The target is a DUF1818 domain-containing protein: MKIRTIQEGEGWRWGFDPNASDFPFLIGSEDWAVELTGAEFADFHRLSRELAQTVTAIAGELMEEEKICCELSSELIWLEIEGYAHAYGLRFILQQGRKVEGGWPAEMVPGLLSSLQTHS

The starting antibody Fv, numbered sequentially along its heavy (HC) and light (LC) chains, is: VH: QVQLVQSGAEVKKPGASVKVSCKASGYNNIYAQFNWVRQAPRQGLEWMGMILPSDGNTRYAQKFKDRVTMTRDTSTSTVYMELSSLRSEDTAVYYCARQYLLIIFSGDKQYWGQGTLVTVSS VL: DIVMTQTPLSLSVTPGQPASISCRSSESVYRSRSNPKIYWYLHKPGQPPQLLIYLVSNRASGVPDRFSGSGSGTDFTLKISRVEAEDVGVYYCMQKFMPIGTFGGGTKVEIK

Computed backbone of the complex, before any changes:
């Protein structure tokens, strides 16, 4: 029996259950969570990193008060950030079947993205 | 400053394929997106699909999904739209359009190519 | 794909008078905290489409302030406070959610 792992911080969590067959991954917050297939989580991880990299690439050209948004998608998941280069929220929608959506406000996103990058 | 130059007009027979190019110049390609839009005579605008040149990811309108392929060549800053199994109703002007993937609320911009007339006739 | 229903199909406007064009999506396109991905274009024969409004209500660079956009949920509106001769053409709304785009059917604006 392998042990389920959970990474968490203020307002966010994600995890992996090696004993689950269909939905081994989880993303969420304190009050909600969504189980993901391996392919869905792989896209979530990849696209969230690309979104963060996109913001970082242009951050030095933005005024502090300039609002931005950026979306990326695959056939499995849609992601969007919205806010400011220094403080943006993250939202997702599952594209296949379930059409589940969720998100994190700006104060929760840095910790979530940092944890995803550290454990990639 | 940014210019999108599309390939020239084409005449094709039904059943053939056409590949339209769109070359971007005068601008660094940091996380751009390209969209393809067409207009048939006396018809409205139709969105066909998009490509991200950075990784080649594509999304297509359902109507074209089985017949369209969008590709890019990063070394020449060019994107391509190929439409196969052409029919007479595919006669249209085809446009490419470019914008940053990231939208800045205070000043977003789009750049459009000049359009490419594709005529499908027997 | 989301269907955008645009009304009216045409407008004949006395110069200097206002015009209003409506666009309705087949489902909600609101996913951002600010504005959904709703765009308005003016298309004249022989030219590429011209972006007028992005994200529901933001004017594109160089677009006169007589153009304004508004709306939420499924209902969106483009207003021209004072139609001028250069405003003649076909207007299109467009949504680009997830990021599959669709245009409305178009509204032809003419000066009478």
């Amino acid at each position: 029996m392998k042990i389920r792992t959970i990474q968490e911080g203020e307002g966010w969590r994600w995890g992996f259950d090696p004993n689950a067959s269909d939905f081994p991954f989880l993303i969420g917050s304190e009050d909600w969570a969504v189980e993901l297939t391996g392919a869905e989580f792989a896209d979530f991880h990849r696209l969230s990193r690309e979104l963060a990299q996109t913001v970082t690439a242009i951050a030095g050209e933005l005024m502090e008060e300039e609002k931005i948004c950026c979306e990326l998608s695959s056939e499995l998941i849609w992601l969007e950030i919205e806010g400011y280069a220094h403080a943006y929220g993250l939202r997702f929608i599952l594209q296949q079947g379930r059409k589940v959506e969720g998100g994190w406000p700006a104060e929760m996103v840095p910790g979530l993205l940092s944890s995803l990058q550290t454990h990639s | 400053q940014v210019q999108l130059v599309q390939s020239g007009a084409e005449v094709k027979k039904p059943g053939a394929s056409v590949k339209v190019s769109c070359k971007a110049s005068g601008y660094n390609n940091i996380y751009a997106q390209f969209n393809w839009v067409r207009q048939a005579p006396r018809q409205g605008l139709e969105w066909m699909g998009m490509i991200l040149p950075s990784d080649g990811n594509t999304r297509y309108a359902q109507k074209f999904k089985d017949r369209v392929t969008m590709t890019r060549d990063t070394s020449t800053s060019t994107v391509y739209m190929e439409l196969s199994s052409l029919r007479s109703e595919d006669t249209a002007v085809y446009y490419c359009a470019r914008q940053y993937l990231l939208i800045i609320f205070s000043g977003d911009k789009q750049y459009w190519g000049q359009g490419t007339l594709v005529t499908v006739s027997s | 794909d989301i269907v955008m229903t645009q009304t009216p199909l045409s407008l004949s406007v006395t110069p200097g008078q206002p015009a209003s064009i409506s666009c309705r999506s087949s489902e909600s396109v609101y996913r951002s905290r600010s504005n959904p991905k709703i765009y308005w274009y003016l298309h004249k024969p022989g030219q590429p489409p011209q972006l007028l409004i992005y994200l529901v209500s933001n004017r594109a660079s160089g677009v006169p302030d007589r153009f304004s956009g508004s709306g939420s949920g499924t209902d969106f509106t483009l207003k021209i406070s004072r139609v001028e001769a250069e405003d003649v053409g076909v207007y299109y709304c467009m949504q680009k959610f997830m990021p599959i785009g669709t245009f409305g059917g178009g509204t032809k604006v003419e000066i009478k």

All structures and outcomes here are computed predictions, not laboratory measurements.

## Mutant 1: HC 105 and LC 98

Put simply, HC Phe105Glu with LC Met98Trp is predicted to make the binder hold much less tightly than the starting design, which remains the template (the best design so far). In the template, HC Phe105 lies against target Lys67, Ile68 and Cys69, and LC Met98 against target Trp78, Ile93 and Gln95. The mutant cannot be placed reliably, so either the lost ring or the bulkier tryptophan could be responsible.

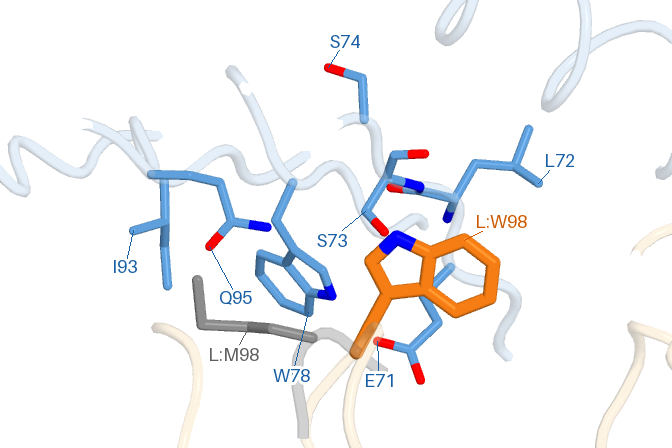
LC Met98Trp laid onto the template's pose, with the old side chain gray, the new one orange and target residues, including Trp78, Ile93 and Gln95, blue. Only one of the repeated predictions is pictured each time, with dashes for its possible hydrogen bonds; the text follows the consensus of the predictions, so the two can differ.

## Mutant 2: HC 106 and LC 97

The HC Ser106Glu, LC Phe97Tyr mutant shows poorer predicted binding. A hydrogen bond from HC Ser106 to target Glu66 gives way to two neighbouring negative charges, a likely penalty despite new salt bridges elsewhere. LC 97 loses only a marginal contact with target Trp78 and Ile93.

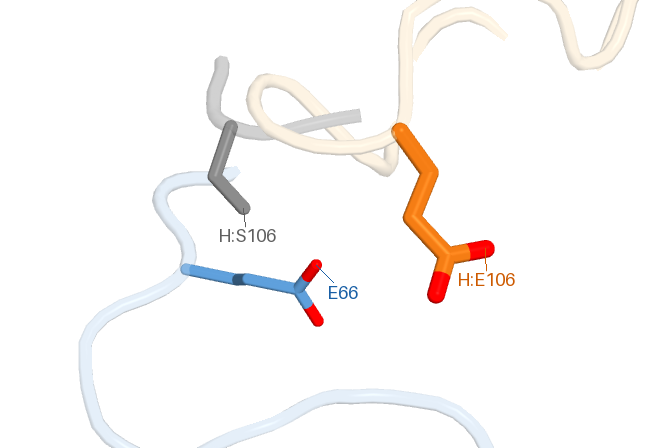
HC Ser106Glu beside target Glu66, with the template laid onto the mutant's pose.

## Mutant 3: HC 59 and HC 104

If HC Arg59Lys and HC Ile104Met are introduced, binding is expected to weaken greatly. The original arginine hydrogen-bonds to target Ser73, and the isoleucine rests on target Leu62. Both edits look conservative, yet no dependable complex emerges to explain the loss.

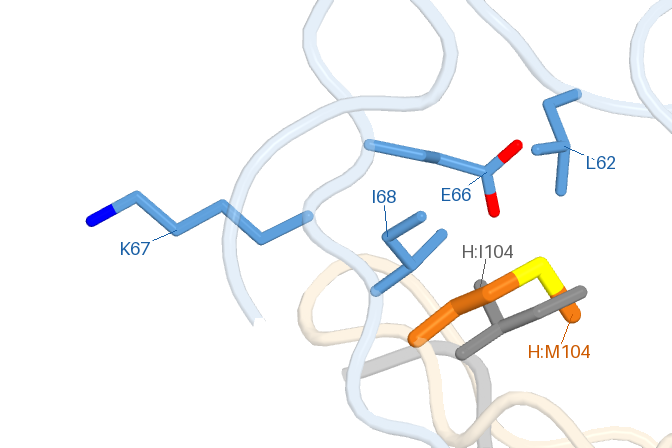
HC Ile104Met near target Leu62, Glu66, Lys67 and Ile68.

## Mutant 4: HC 101 and LC 34

Modelling HC Leu101Trp with LC Ser34Asp suggests much poorer binding. The leucine fits against target Cys70 and Leu72, while the serine hydrogen-bonds to target Glu82. Crowding at the first site and charge repulsion at the second are plausible, although the mutant's placement is uncertain.

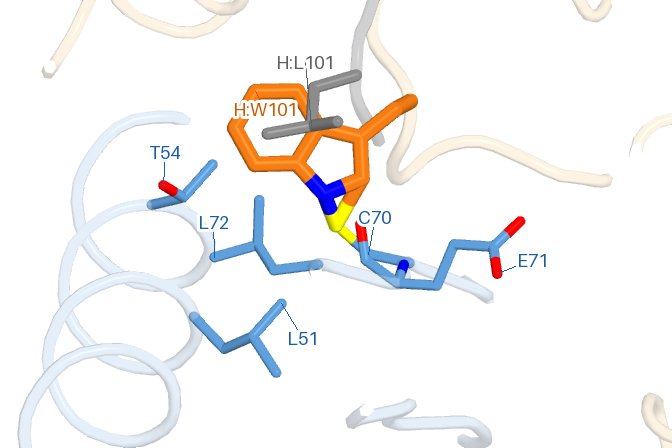
HC Leu101Trp among target Leu51, Thr54, Cys70 and Leu72.

## Mutant 5: HC 59 and LC 99

HC Arg59Gln with LC Pro99Arg makes the predicted grip much looser. HC 59 gives up its hydrogen bond to target Ser73. LC Arg99 bonds to that serine and lies against target Glu71, both of which proline only grazes. These added contacts do not explain so large a loss.

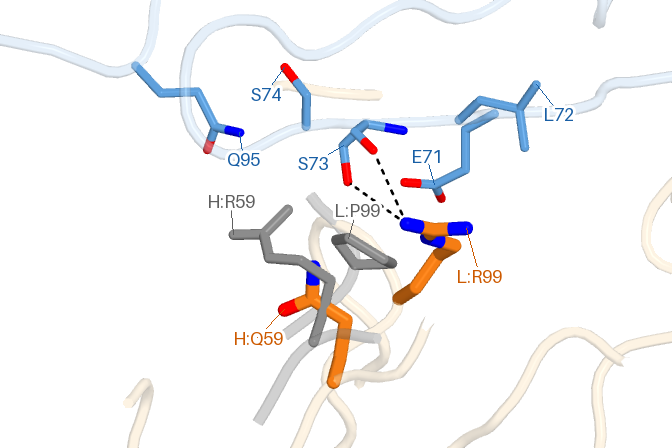
LC Pro99Arg and HC Arg59Gln around target Glu71, Leu72, Ser73 and Ser74.

## Mutant 6: LC 32 and LC 98

The LC Ser32Pro, LC Met98Gln mutant shows far poorer computed binding. LC Ser32 has no lasting target contact, whereas the methionine covers target Trp78 and Ile93. A polar amide may suit that hydrophobic patch badly, or proline may distort its loop; there is no trustworthy pose to decide between them.

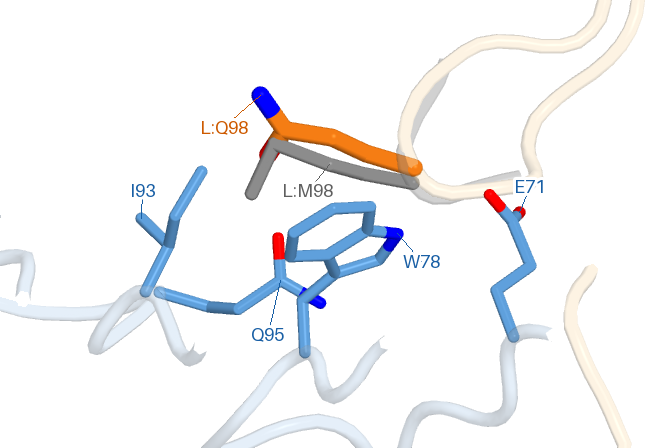
LC Met98Gln near target Trp78, Ile93 and Gln95.

## Mutant 7: HC 103 and LC 32

With HC Ile103Gln and LC Ser32Pro introduced, binding is expected to weaken. HC 103 keeps its backbone hydrogen bond to target Cys69 but no longer packs against it. The proline meets target Arg91, while neighbouring LC Arg31 leaves target Ile93. The lost nonpolar contact may outweigh the salt bridges gained elsewhere.

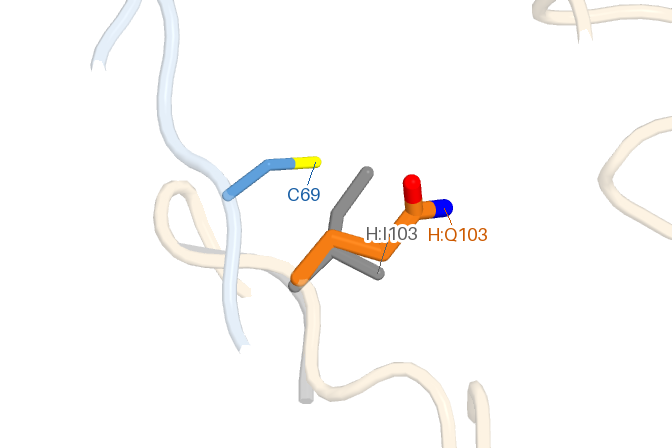
HC Ile103Gln beside target Cys69.

## Mutant 8: HC 55 and LC 33

Modelling HC Asp55Arg with LC Arg33Tyr points to much poorer binding. HC Asp55 sits near target Glu50, so reversing its charge looks attractive, and LC Arg33 only brushes target Glu82, Arg91 and Pro105. The mutant finds no convincing binding position, and the old contacts do not say why.

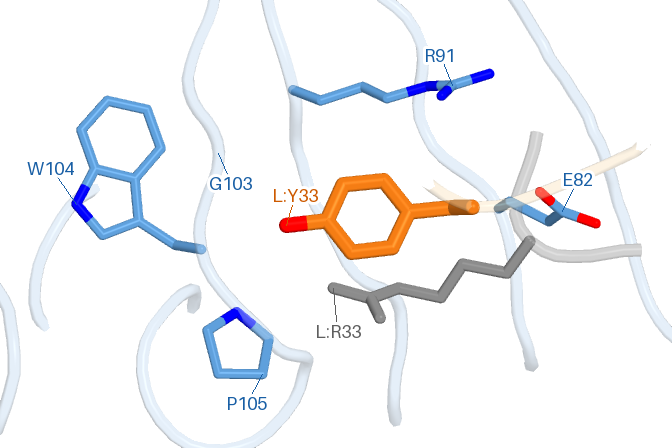
LC Arg33Tyr near target Glu82, Arg91 and Pro105.

## Mutant 9: LC 31 and LC 96

Put simply, LC Arg31Asp with LC Lys96Tyr is predicted to loosen binding greatly. The arginine forms a salt bridge with target Glu101 and leans on target Ile93; the lysine hardly reaches target Glu71. Aspartate would plausibly turn attraction into repulsion, though the mutant's pose is unresolved.

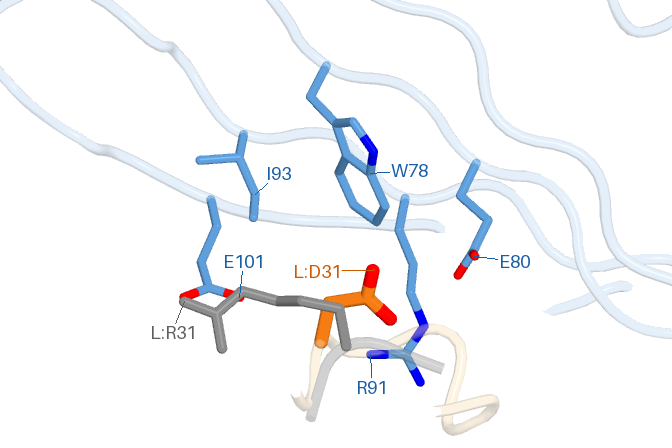
LC Arg31Asp laid onto the template's pose near target Arg91, Ile93 and Glu101.

## Mutant 10: HC 31 and HC 105

The HC Tyr31Lys, HC Phe105Tyr mutant shows much better predicted binding and becomes the template. HC Tyr105 preserves the ring's packing on target Lys67, Ile68 and Cys69 and the backbone bond to Lys67, while adding a hydrogen bond to target Glu82. HC 31 trades packing on target Thr54 and Ala57 for faint contact with Glu50 and Thr54, and HC Ile30 settles against target Ile58. The added hydroxyl is an appealing explanation, but neither edit is tested alone.

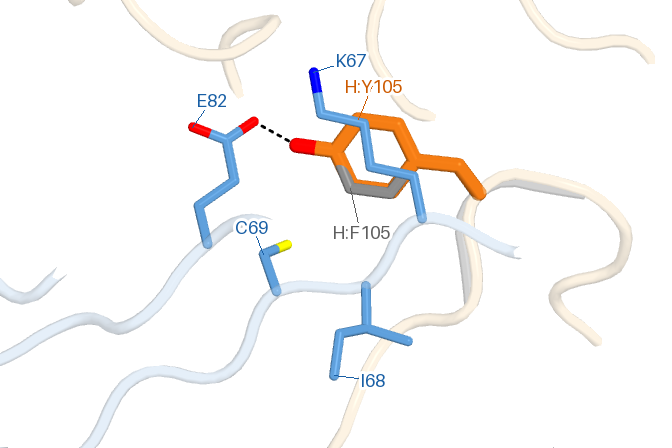
HC Phe105Tyr with target Lys67, Ile68, Cys69 and Glu82.

## Mutant 11: HC 57 and LC 99

If HC Asn57Phe and LC Pro99Ile are added, binding is expected to improve, and both join the template. HC 57 exchanges a hydrogen bond to the backbone of target Ser73 for ring packing on that residue. LC Ile99 covers target Glu71, Leu72 and Ser73, a stretch that proline scarcely reaches, and HC Arg59 gains a bond to the backbone of target Ser74. Fuller coverage of this strand probably accounts for the gain.

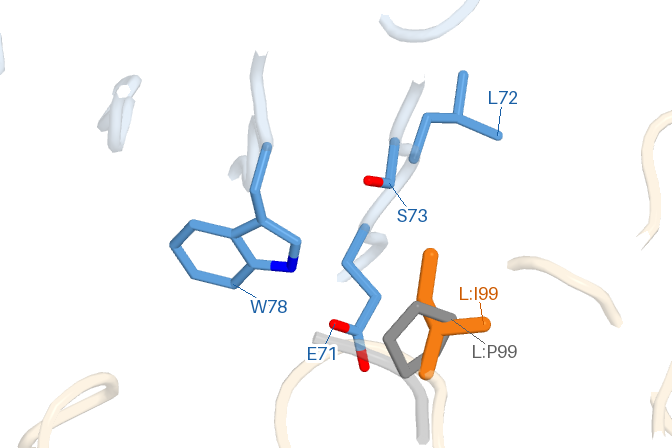
LC Pro99Ile with target Glu71, Leu72, Ser73 and Trp78.

## Mutant 12: HC 104 and HC 106

Modelling HC Ile104Asp with HC Ser106Asn suggests far poorer binding than the new template. HC 104 loses its packing against target Ile58, Leu62 and Glu66, and HC 106 its hydrogen bond to Glu66. The backbone bonds from HC Ile103 and HC Tyr105 to target Cys69 and Lys67 also vanish, suggesting that the CDR-H3 loop needs suitable side chains to stay paired with the target strand.

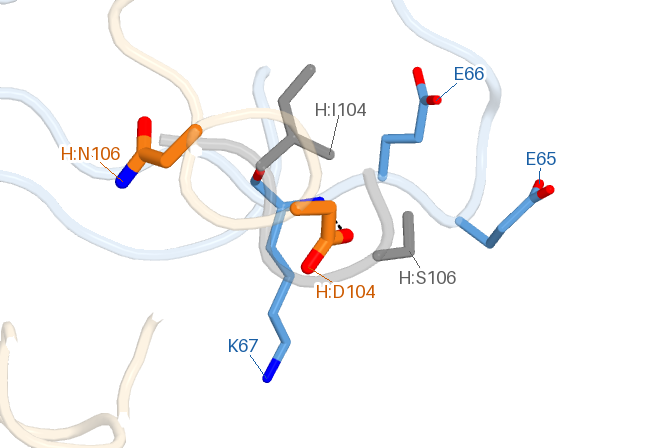
HC Ile104Asp and HC Ser106Asn near target Glu65, Glu66 and Lys67, with the template laid onto the mutant's pose.

## Mutant 13: LC 34 and LC 98

LC Ser34Trp with LC Met98Asn makes the modelled binder stick much less tightly. The edits replace a small hydrogen-bond partner of target Glu82 and the nonpolar cover of target Trp78 and Ile93. No reliable complex results, as with both earlier replacements of LC Met98, although each comes with a second edit.

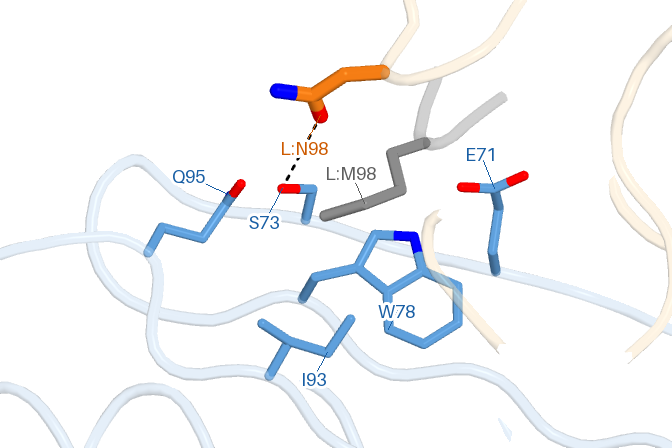
LC Met98Asn near target Trp78, Ile93 and Gln95.

## Mutant 14: HC 31 and LC 99

The HC Lys31Ile, LC Ile99Thr mutant shows much poorer predicted binding. In the current template HC Lys31 forms a salt bridge with target Glu50, whereas isoleucine merely skims target Thr54 and Ala57. LC Thr99 hydrogen-bonds to target Ser73 but surrenders the packing along Glu71 to Ser73. Either loss could matter.

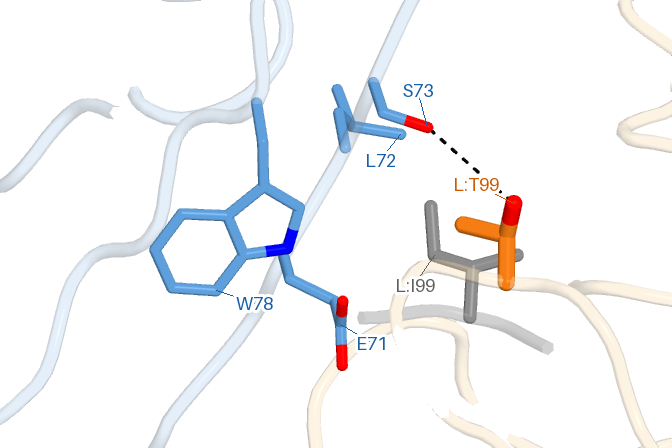
LC Ile99Thr with target Glu71, Leu72, Ser73 and Trp78.

## Mutant 15: HC 57 and HC 101

If HC Phe57Tyr and HC Leu101His are introduced, binding is predicted to weaken. Both new side chains hydrogen-bond to the target backbone, at Ser73 and Glu71 respectively, and contact with target Leu72 passes from HC 101 to HC 57. However, HC Lys31 loses its salt bridge and HC Arg59 its bond to target Ser74. Placing a polar histidine against target Cys70 may carry a further cost.

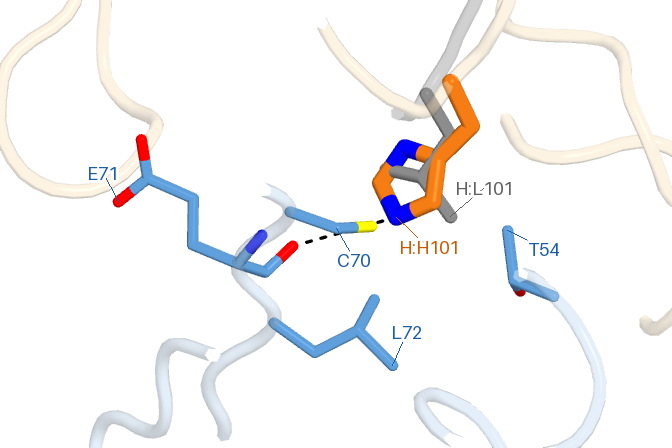
HC Leu101His with target Thr54, Cys70, Glu71 and Leu72.

## Mutant 16: HC 28 and LC 31

Modelling HC Asn28Leu with LC Arg31Ile suggests poorer binding. HC 28 loses only a glancing contact with target Glu61. LC Ile31 rests on target Trp78 and Arg91 but lacks the arginine's salt bridge to Glu101, backbone hydrogen bond to Arg91 and packing on Ile93. Nonpolar contact alone seems an inadequate substitute.

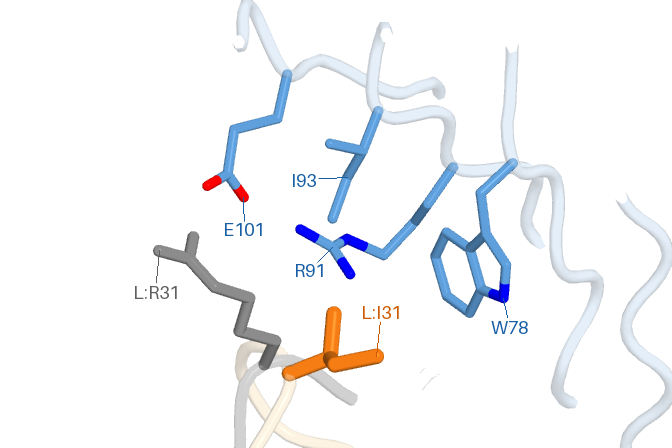
LC Arg31Ile with target Trp78, Arg91, Ile93 and Glu101.

## What the predictions favor

The best design is mutant 11, which carries HC Tyr31Lys, HC Asn57Phe, HC Phe105Tyr and LC Pro99Ile and is predicted to bind far better than the start: VH: QVQLVQSGAEVKKPGASVKVSCKASGYNNIKAQFNWVRQAPRQGLEWMGMILPSDGFTRYAQKFKDRVTMTRDTSTSTVYMELSSLRSEDTAVYYCARQYLLIIYSGDKQYWGQGTLVTVSS VL: DIVMTQTPLSLSVTPGQPASISCRSSESVYRSRSNPKIYWYLHKPGQPPQLLIYLVSNRASGVPDRFSGSGSGTDFTLKISRVEAEDVGVYYCMQKFMIIGTFGGGTKVEIK

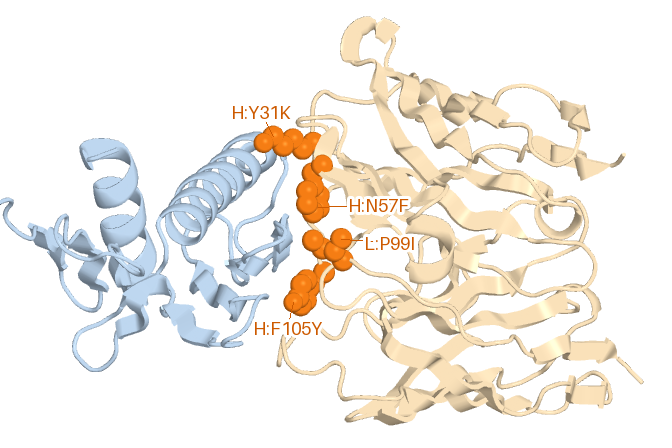
The final complex, with the target pale blue, the binder pale orange and the changed side chains as orange spheres.

The predictions favor a hydrophobic CDR-H3 paired by its backbone with target Lys67 and Cys69. HC Leu101, Leu102, Ile103 and Ile104 together cover that strand and the helix around target Ile58, while HC Tyr105 supplies both a ring and a hydroxyl for target Glu82. Nonpolar side chains are also preferred at HC 57 and LC 99, around target Ser73, and methionine at LC 98, over target Trp78 and Ile93.

Around this core, the target's glutamates favor positive or small hydroxyl-bearing partners: HC Lys31 for Glu50, HC Arg59 for Glu75, LC Arg31 for Glu101, LC Lys37 for Glu71 and Glu80, HC Ser106 for Glu66 and LC Ser34 for Glu82.

Because the edits come in pairs, each preference is an inference. Overall, the predictions argue against new acidic groups beside these glutamates, tryptophan in place of smaller contact residues, and trading hydrophobic packing for an extra hydrogen bond.